# Nanobody designs against TsaE

The target was the tRNA threonylcarbamoyladenosine biosynthesis protein TsaE from Flavobacteriales.

Target sequence: MVSHTFEIASQAELADLAPQIVVALKDSLVLFKGEMGAGKTTLIKSLCKALGVKDEVSSPTFSLVNEYQGAKGEQIFHFDWYRLEDESEAWDMGWEDYLDRGDYLFMEWPEKISTLIPPDFALIEIEVTSAESRIIRLSHHHE

Starting nanobody, numbered sequentially: EVQLVESGGGLVQAGGSLRLSCVASGIILLIATMAWYRQPPGNERDWVATISFNSINYADSVKGRFTVSRDNAKNTLYLQMNSLEPEDTATYYCWDEWGNIWGQGTLVTVSS

Computed backbone of the complex, before any changes:
Amino acid sequence: MVSHTFEIASQAELADLAPQIVVALKDSLVLFKGEMGAGKTTLIKSLCKALGVKDEVSSPTFSLVNEYQGAKGEQIFHFDWYRLEDESEAWDMGWEDYLDRGDYLFMEWPEKISTLIPPDFALIEIEVTSAESRIIRLSHHHE
Amino acid sequence: EVQLVESGGGLVQAGGSLRLSCVASGIILLIATMAWYRQPPGNERDWVATISFNSINYADSVKGRFTVSRDNAKNTLYLQMNSLEPEDTATYYCWDEWGNIWGQGTLVTVSS
Repeated sequence: MVSHTFEIASQAELADLAPQIVVALKDSLVLFKGEMGAGKTTLIKSLCKALGVKDEVSSPTFSLVNEYQGAKGEQIFHFDWYRLEDESEAWDMGWEDYLDRGDYLFMEWPEKISTLIPPDFALIEIEVTSAESRIIRLSHHHE
Repeated sequence: EVQLVESGGGLVQAGGSLRLSCVASGIILLIATMAWYRQPPGNERDWVATISFNSINYADSVKGRFTVSRDNAKNTLYLQMNSLEPEDTATYYCWDEWGNIWGQGTLVTVSS
């Protein structure tokens, strides 16, 4: 399990950080963990921008997933399970089919489908250290 | 197949200590929301504690006496129980909240 630690003093630093995170990713499935308001969606927006996405990036609402395309044709899927009521909803939408299609799967609230998460993934943890500062930890899990 | 297996229960004298283990397979405890519940003989299951990411919450009846911890390398959840009282006698279960998976339970008996 490899670990990278990034410290930021404000959201403004994400533009420079995001390309470094993209280069460090070793898995298409990227899980985001952090408390409400920690900046998971904001970080995902920055990662998408680093990949050349031109569309407005926002958390999915009723669709549970949004699709974007990167500058080199990368298929990017952004899942947000916050409103999920039952794991069967993720199963019924065929979320695993996206694993075969996606160059990047950015997933917020992965604990909502904990029994469905495959063993190989990148994990990004966002720790709030002050009103504006964060610690972002990247690890890779392969078992 | 997702499975949770509790162990470490037994007979202990009041004032004593016990550590329960919950070994998980088929889920990764680091990303799950996990809880400990207990079921006293003849009663319903009572919430004991929840661990979600970096947040741990305890029932008032166990605060200061019980501690939850997680070993990610072993994929194991622990419940350290100190200053045990006869009222703590119960079958203790670990639970994956969102997956709705329960273990089989481990019996703790506290004698006076």

All structures and binding effects described here were computed, not measured.

## CDR1 and CDR3 around the target's E111 to T115

The first mutant, I28L with D96H and W98Y, was predicted to be harmful. In the starting nanobody, I28 lay against target F121, D96 hydrogen-bonded to target S114, and W98 rested on target E111 and K112. The mutant could not be placed reliably, so no single change could be blamed.

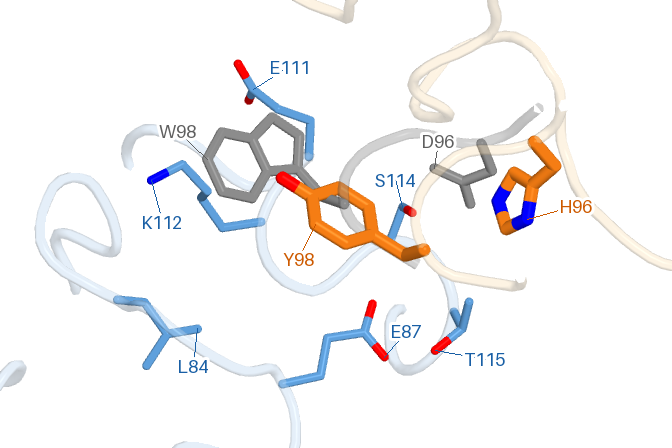
W98Y and D96H near target E111, K112 and S114, with old side chains gray, new ones orange and target residues blue. Here and below, any dashes link polar atoms that lie close in one sampled model; only those that persist from model to model count as bonds in the text.

I27H, L30Q and T33Y together were predicted to be very harmful. Binder I27 had touched target T115, L30 had met target L123 and K33, and T33 had grazed target E111. No dependable pose emerged to show whether added polarity or bulk mattered more.

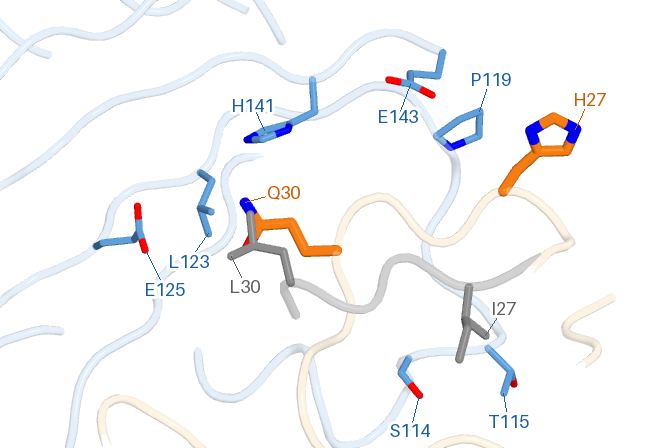
L30Q and I27H, overlaid on the earlier pose, near target T115, L123 and H141.

On its own, W98Y was predicted to be helpful, and it entered the parent sequence. Tyrosine lay against target E111 and K112 just as tryptophan had, so the contacts did not explain the gain, though a smaller ring with a hydroxyl may suit these charged neighbors. The first mutant's harm therefore probably involved I28L or D96H.

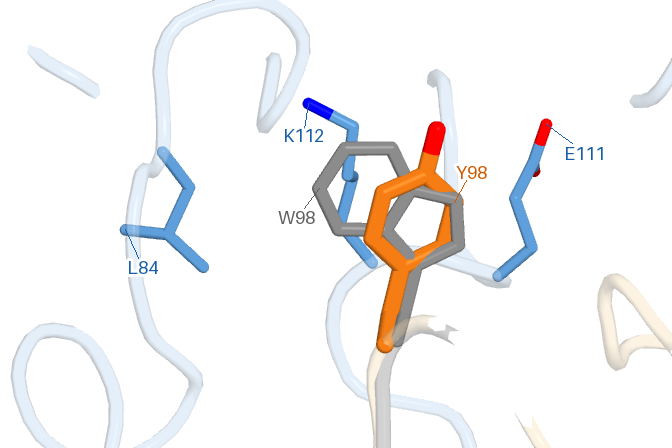
W98Y beside target L84, E111 and K112.

## CDR1 on the target's F121 patch, and the neighboring loops

Combining I28Y, T33S and F53Y was predicted to be helpful, and all three joined the parent sequence. Binder Y28 kept the contact with target F121 and reached P119, hydrogen-bonding to its backbone. Binder Y53 stayed on target K33, G34 and E125 while adding a hydrogen bond to the I126 backbone, and binder S33 settled against target E111. Both tyrosines plausibly offered polar anchoring without sacrificing packing, but no change was tested separately.

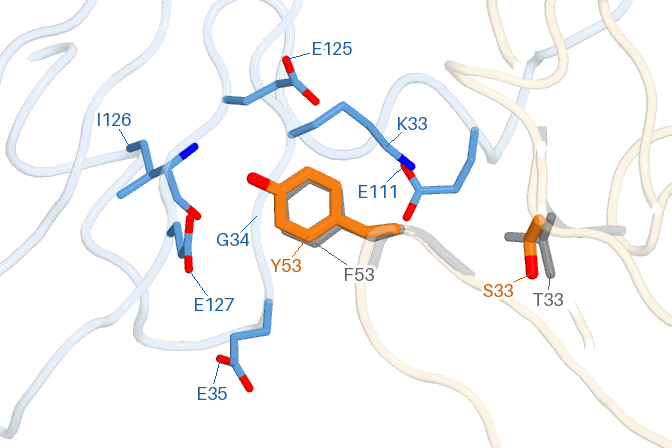
F53Y and T33S near target K33, G34, E111 and I126.

The mutant carrying Y28N, L30I and I31V was predicted to be harmful. Binder N28 lost target P119 and only brushed F121, while I30 traded target L123 for F121 and gained a backbone hydrogen bond to target K33. The shorter V31 no longer reached target L31 or L123. Thinner coverage of this hydrophobic patch was a likely cause.

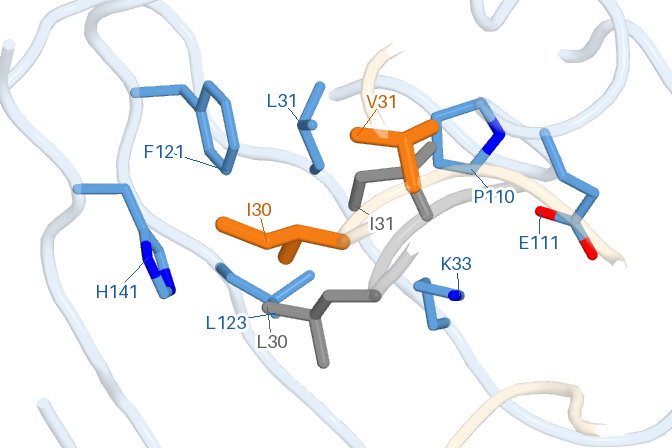
I31V and L30I among target L31, P110, F121 and L123.

For L30R, D96H and Y98K, the prediction was severe harm. In the parent sequence, L30 lay on target L123 and H141, D96 bonded to target S114, and Y98 covered target E111 and K112. Replacing these with more basic side chains left no trustworthy pose, and the cause stayed unresolved.

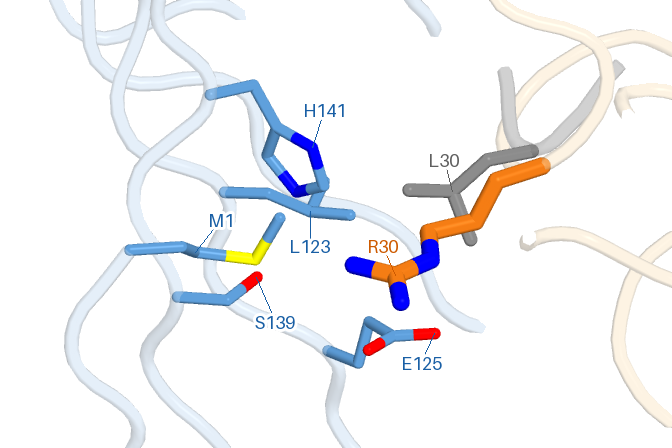
L30R, overlaid on the earlier pose, near target L123, E125 and H141.

G99V alone was predicted to be harmful. Valine packed against target E87 and T115, which glycine had only skimmed, and binder L30 gained a backbone hydrogen bond to target K33. However, binder Y28 lost its bond to the target's P119 backbone. A branched side chain in CDR3 may have shifted the nanobody enough to outweigh the extra local contact.

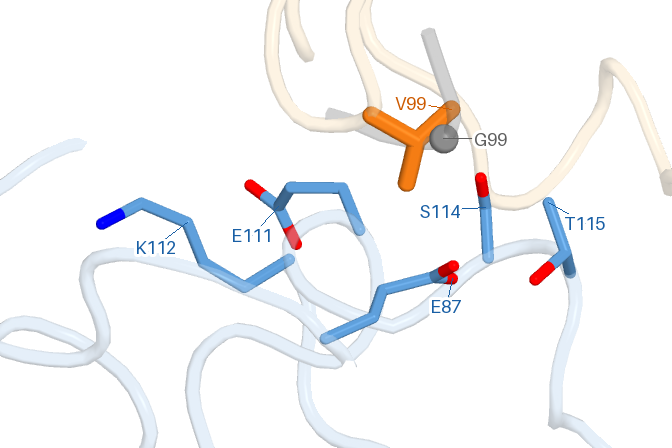
G99V beside target E87, S114 and T115.

Y28S, A32L and Y98T were predicted to be strongly harmful as a set. They removed the binder's rings from target P119 and F121 and from E111 and K112, and enlarged an alanine that had lightly touched target E111 and S114. Lost packing or crowding could have been responsible, but the modelled complex was too uncertain to tell.

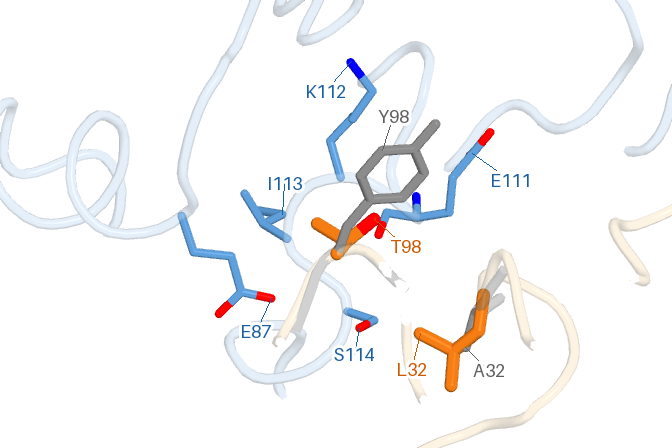
Y98T and A32L, overlaid on the earlier pose, near target E111, K112 and S114.

## CDR2 at the target's K33 and G34

A mutant with S33R, Y53A and N54F was predicted to be harmful. Binder A53 gave up the tyrosine's packing on target K33, G34 and E125 and its bond to I126, while binder R33 scarcely met target E111. F54 gained contacts along target E125 to E127, where asparagine had made no steady ones, but these apparently did not compensate.

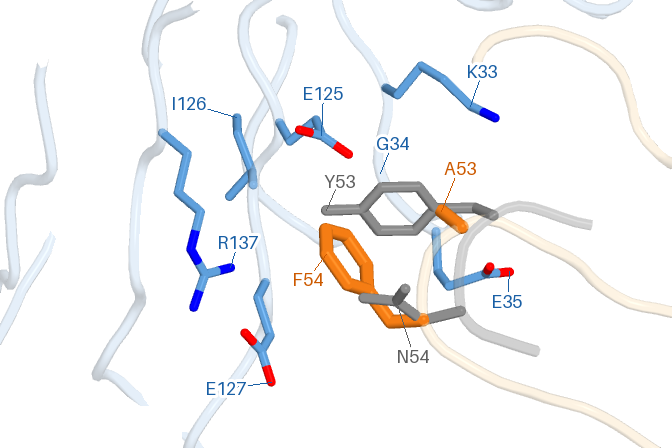
Y53A and N54F near target K33, G34 and E125 to E127.

The single change Y53P was also predicted to be harmful. Proline touched target K33 and E111 but lost G34, E125 and the I126 hydrogen bond. The effects spread: binder I31 left target P110 and F121 for I117 and lost its bond to target K33, although binder N54 picked up target G34 and E35. The aromatic ring may have helped seat both loops, or proline may have distorted CDR2.

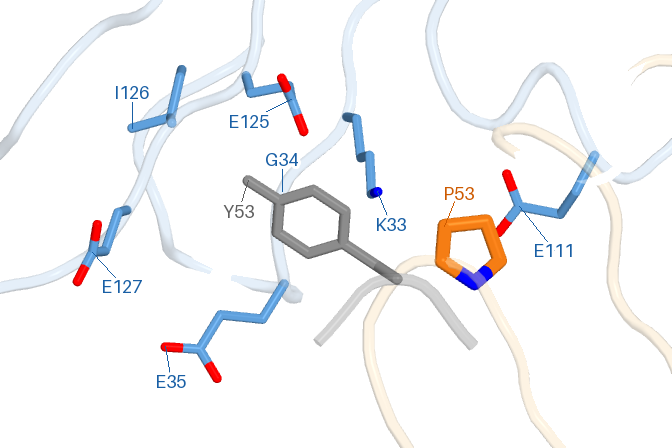
Y53P near target K33, G34, E111 and I126.

## CDR1 beside the target's L123 and H141

Severe harm was predicted for L30K with Y98W and G99A. Binder L30 had rested on target L123 and H141, Y98 on target E111 and K112, and G99 had made only glancing contact. The mutant had no reliable placement. Restoring tryptophan undid an earlier gain, but the starting design had accommodated it, so the other changes probably contributed.

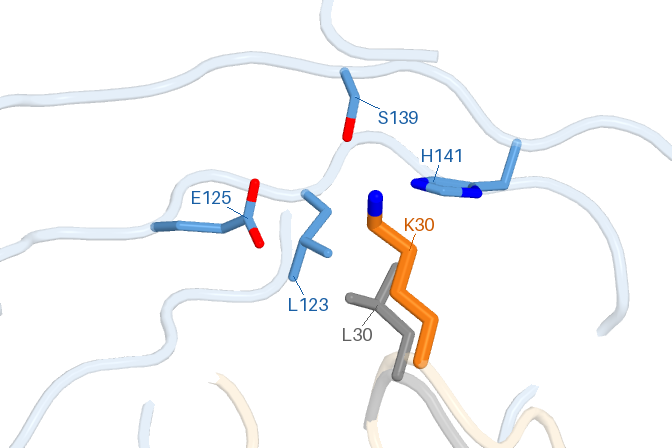
L30K near target L123, E125 and H141.

G26R, L30S and N57E were together predicted to be helpful and were carried into the parent sequence. Binder S30 gave up leucine's packing on target L123 and H141 and hydrogen-bonded through its backbone to target K33. R26 just grazed target S114 and T115, and E57, like the asparagine before it, made no steady contact.

Elsewhere, binder Y28 lost its bond to target P119 but gained packing on I117 and H141, and binder I101 reached target T115. Binder Y53 now lay on target K33, G34, W109 and E111, hydrogen-bonding to E111. The small serine may have let the loops settle differently, though its effect was not isolated.

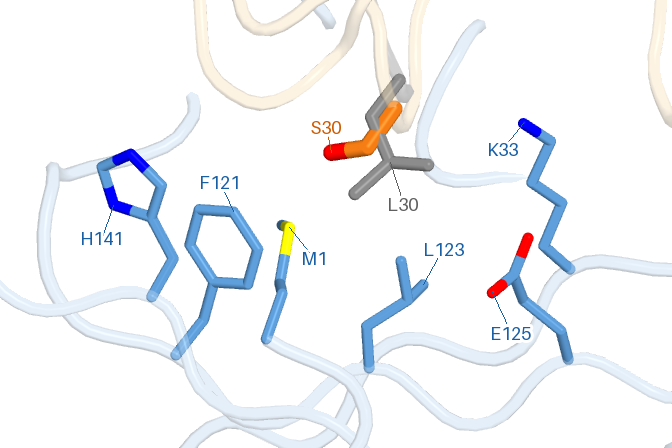
L30S near target K33, F121, L123 and H141.

## The target's L31, P110 and F121 patch and its surroundings

I31M, Y98A and G99S made a mutant predicted to be very harmful. Binder I31 had nestled against target L31, P110, E111 and F121, with Y98 on target E111 and K112 and G99 lightly touching nearby. Altering the isoleucine while removing the ring may have loosened both sites, but there was no credible pose to confirm it.

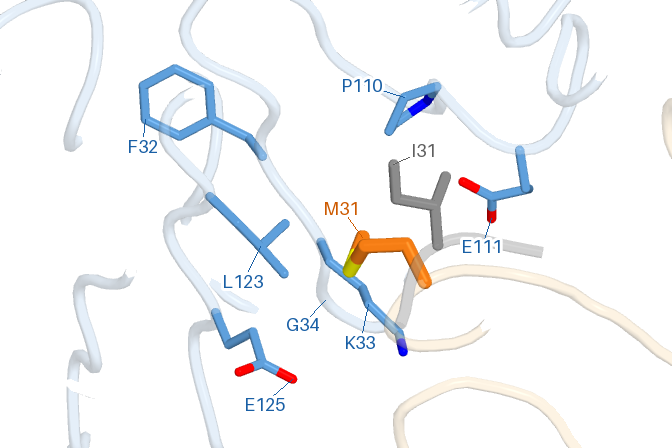
I31M, overlaid on the earlier pose, near target K33, P110, E111 and L123.

With Y28H, Y53F and N54F, the predicted effect was again strongly harmful. Binder H28 kept target P119 and F121 but lost I117 and H141. F53, lacking the hydroxyl, lost the bond to target E111 and held only target K33, while F54 occupied target G34, E35 and W109. Binder I101 also left target T115. Keeping rings at 28 and 53 thus did not preserve the tyrosines' contacts in this combination.

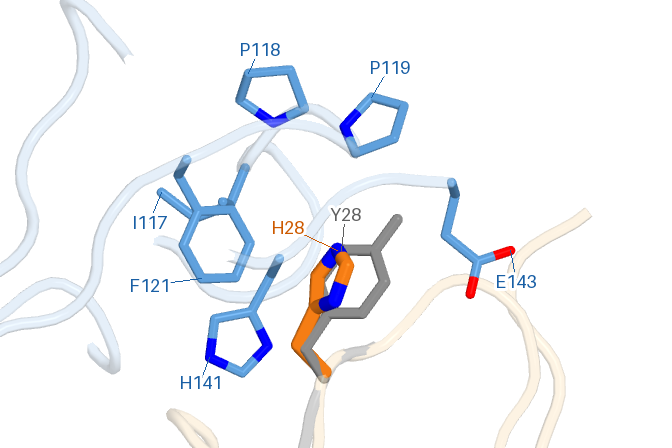
Y28H among target I117, P119, F121 and H141.

The combination of I31Y, N54K and Y98I was predicted to be highly harmful. It put a large ring where binder I31 had fitted the hydrophobic patch and took the ring away from target E111 and K112. Binder N54 had only skimmed target E127. Crowding at 31 was plausible, but the pose was too doubtful to show it.

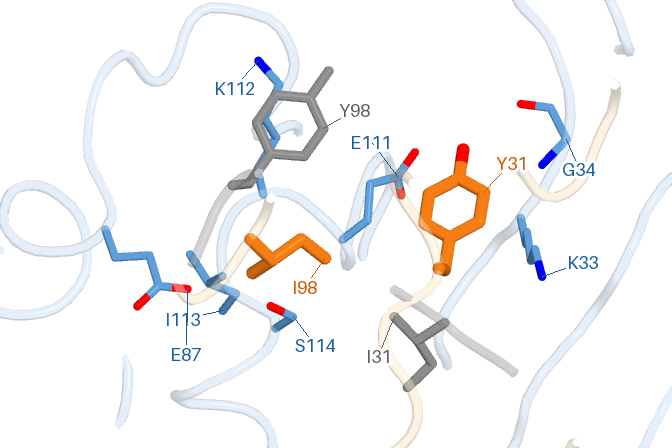
I31Y and Y98I, overlaid on the earlier pose, near target K33, E111 and K112.

I31T by itself was predicted to be very harmful. Threonine still touched target L31 and F121 and formed a backbone-to-backbone hydrogen bond with target E111, but no longer packed on P110 or E111. A smaller, polar side chain probably filled this hydrophobic site poorly, at a cost the new bond could not repay.

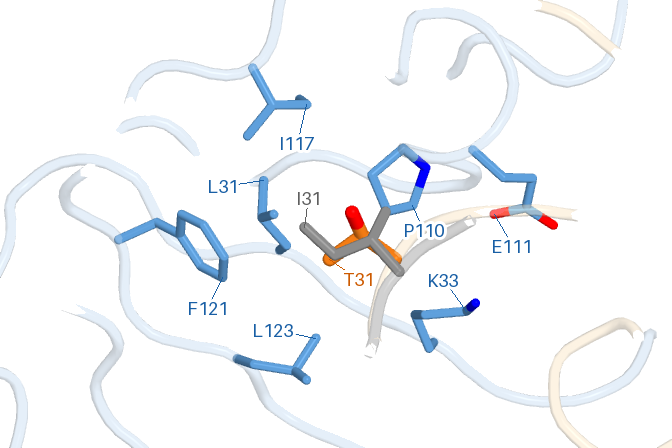
I31T among target L31, P110, E111 and F121.

L29N, Y53K and Y98F were predicted to be severely harmful. Binder L29 had made no steady target contact, whereas Y53 had packed on and bonded to target E111, and Y98 had lain on target E111 and K112. Without a dependable pose, the changes to the tyrosines could not be separated from a possible change in CDR1 shape.

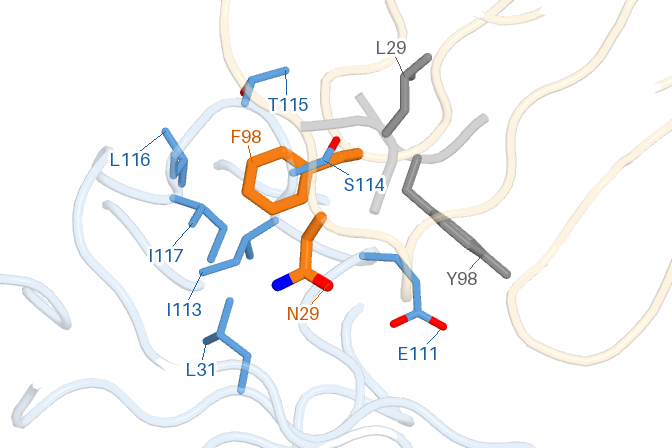
Y98F and L29N, overlaid on the earlier pose, near target E111, S114 and I117.

## The whole interface

The best design carried G26R, I28Y, L30S, T33S, F53Y, N57E and W98Y. It was predicted to be far better than the start, with a confidently modelled interface.

Final nanobody: EVQLVESGGGLVQAGGSLRLSCVASRIYLSIASMAWYRQPPGNERDWVATISYNSIEYADSVKGRFTVSRDNAKNTLYLQMNSLEPEDTATYYCWDEYGNIWGQGTLVTVSS

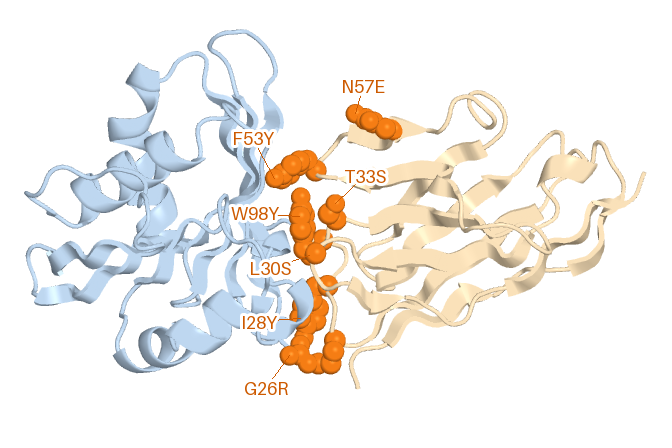
The final complex, with the target pale blue, the binder pale orange and side chains that differ from the start as orange spheres.

The predictions favored isoleucine at binder position 31, against target L31, P110 and F121, with tyrosines around it. Y28 covered target I117, P119, F121 and H141, Y53 spanned target K33, G34 and W109 while bonding to E111, and Y98 lay on target E111 and K112. Only at 98 was the gain from introducing tyrosine isolated. Small residues suited binder positions 30 and 33, although those serines arrived with other changes. Binder D96 kept its bond to target S114, and V2, I27 and I101 supplied hydrophobic packing on target T115. Framework R70 sat close to the like-charged target K33, a possible weakness left untested.

The clearest changes to avoid in the binder were threonine at 31, proline at 53 and valine at 99, each predicted to be harmful alone. On weaker evidence from combined changes, the predictions also disfavored long polar or basic residues at 30, histidine at 96, and loss of the ring at 28 or 98.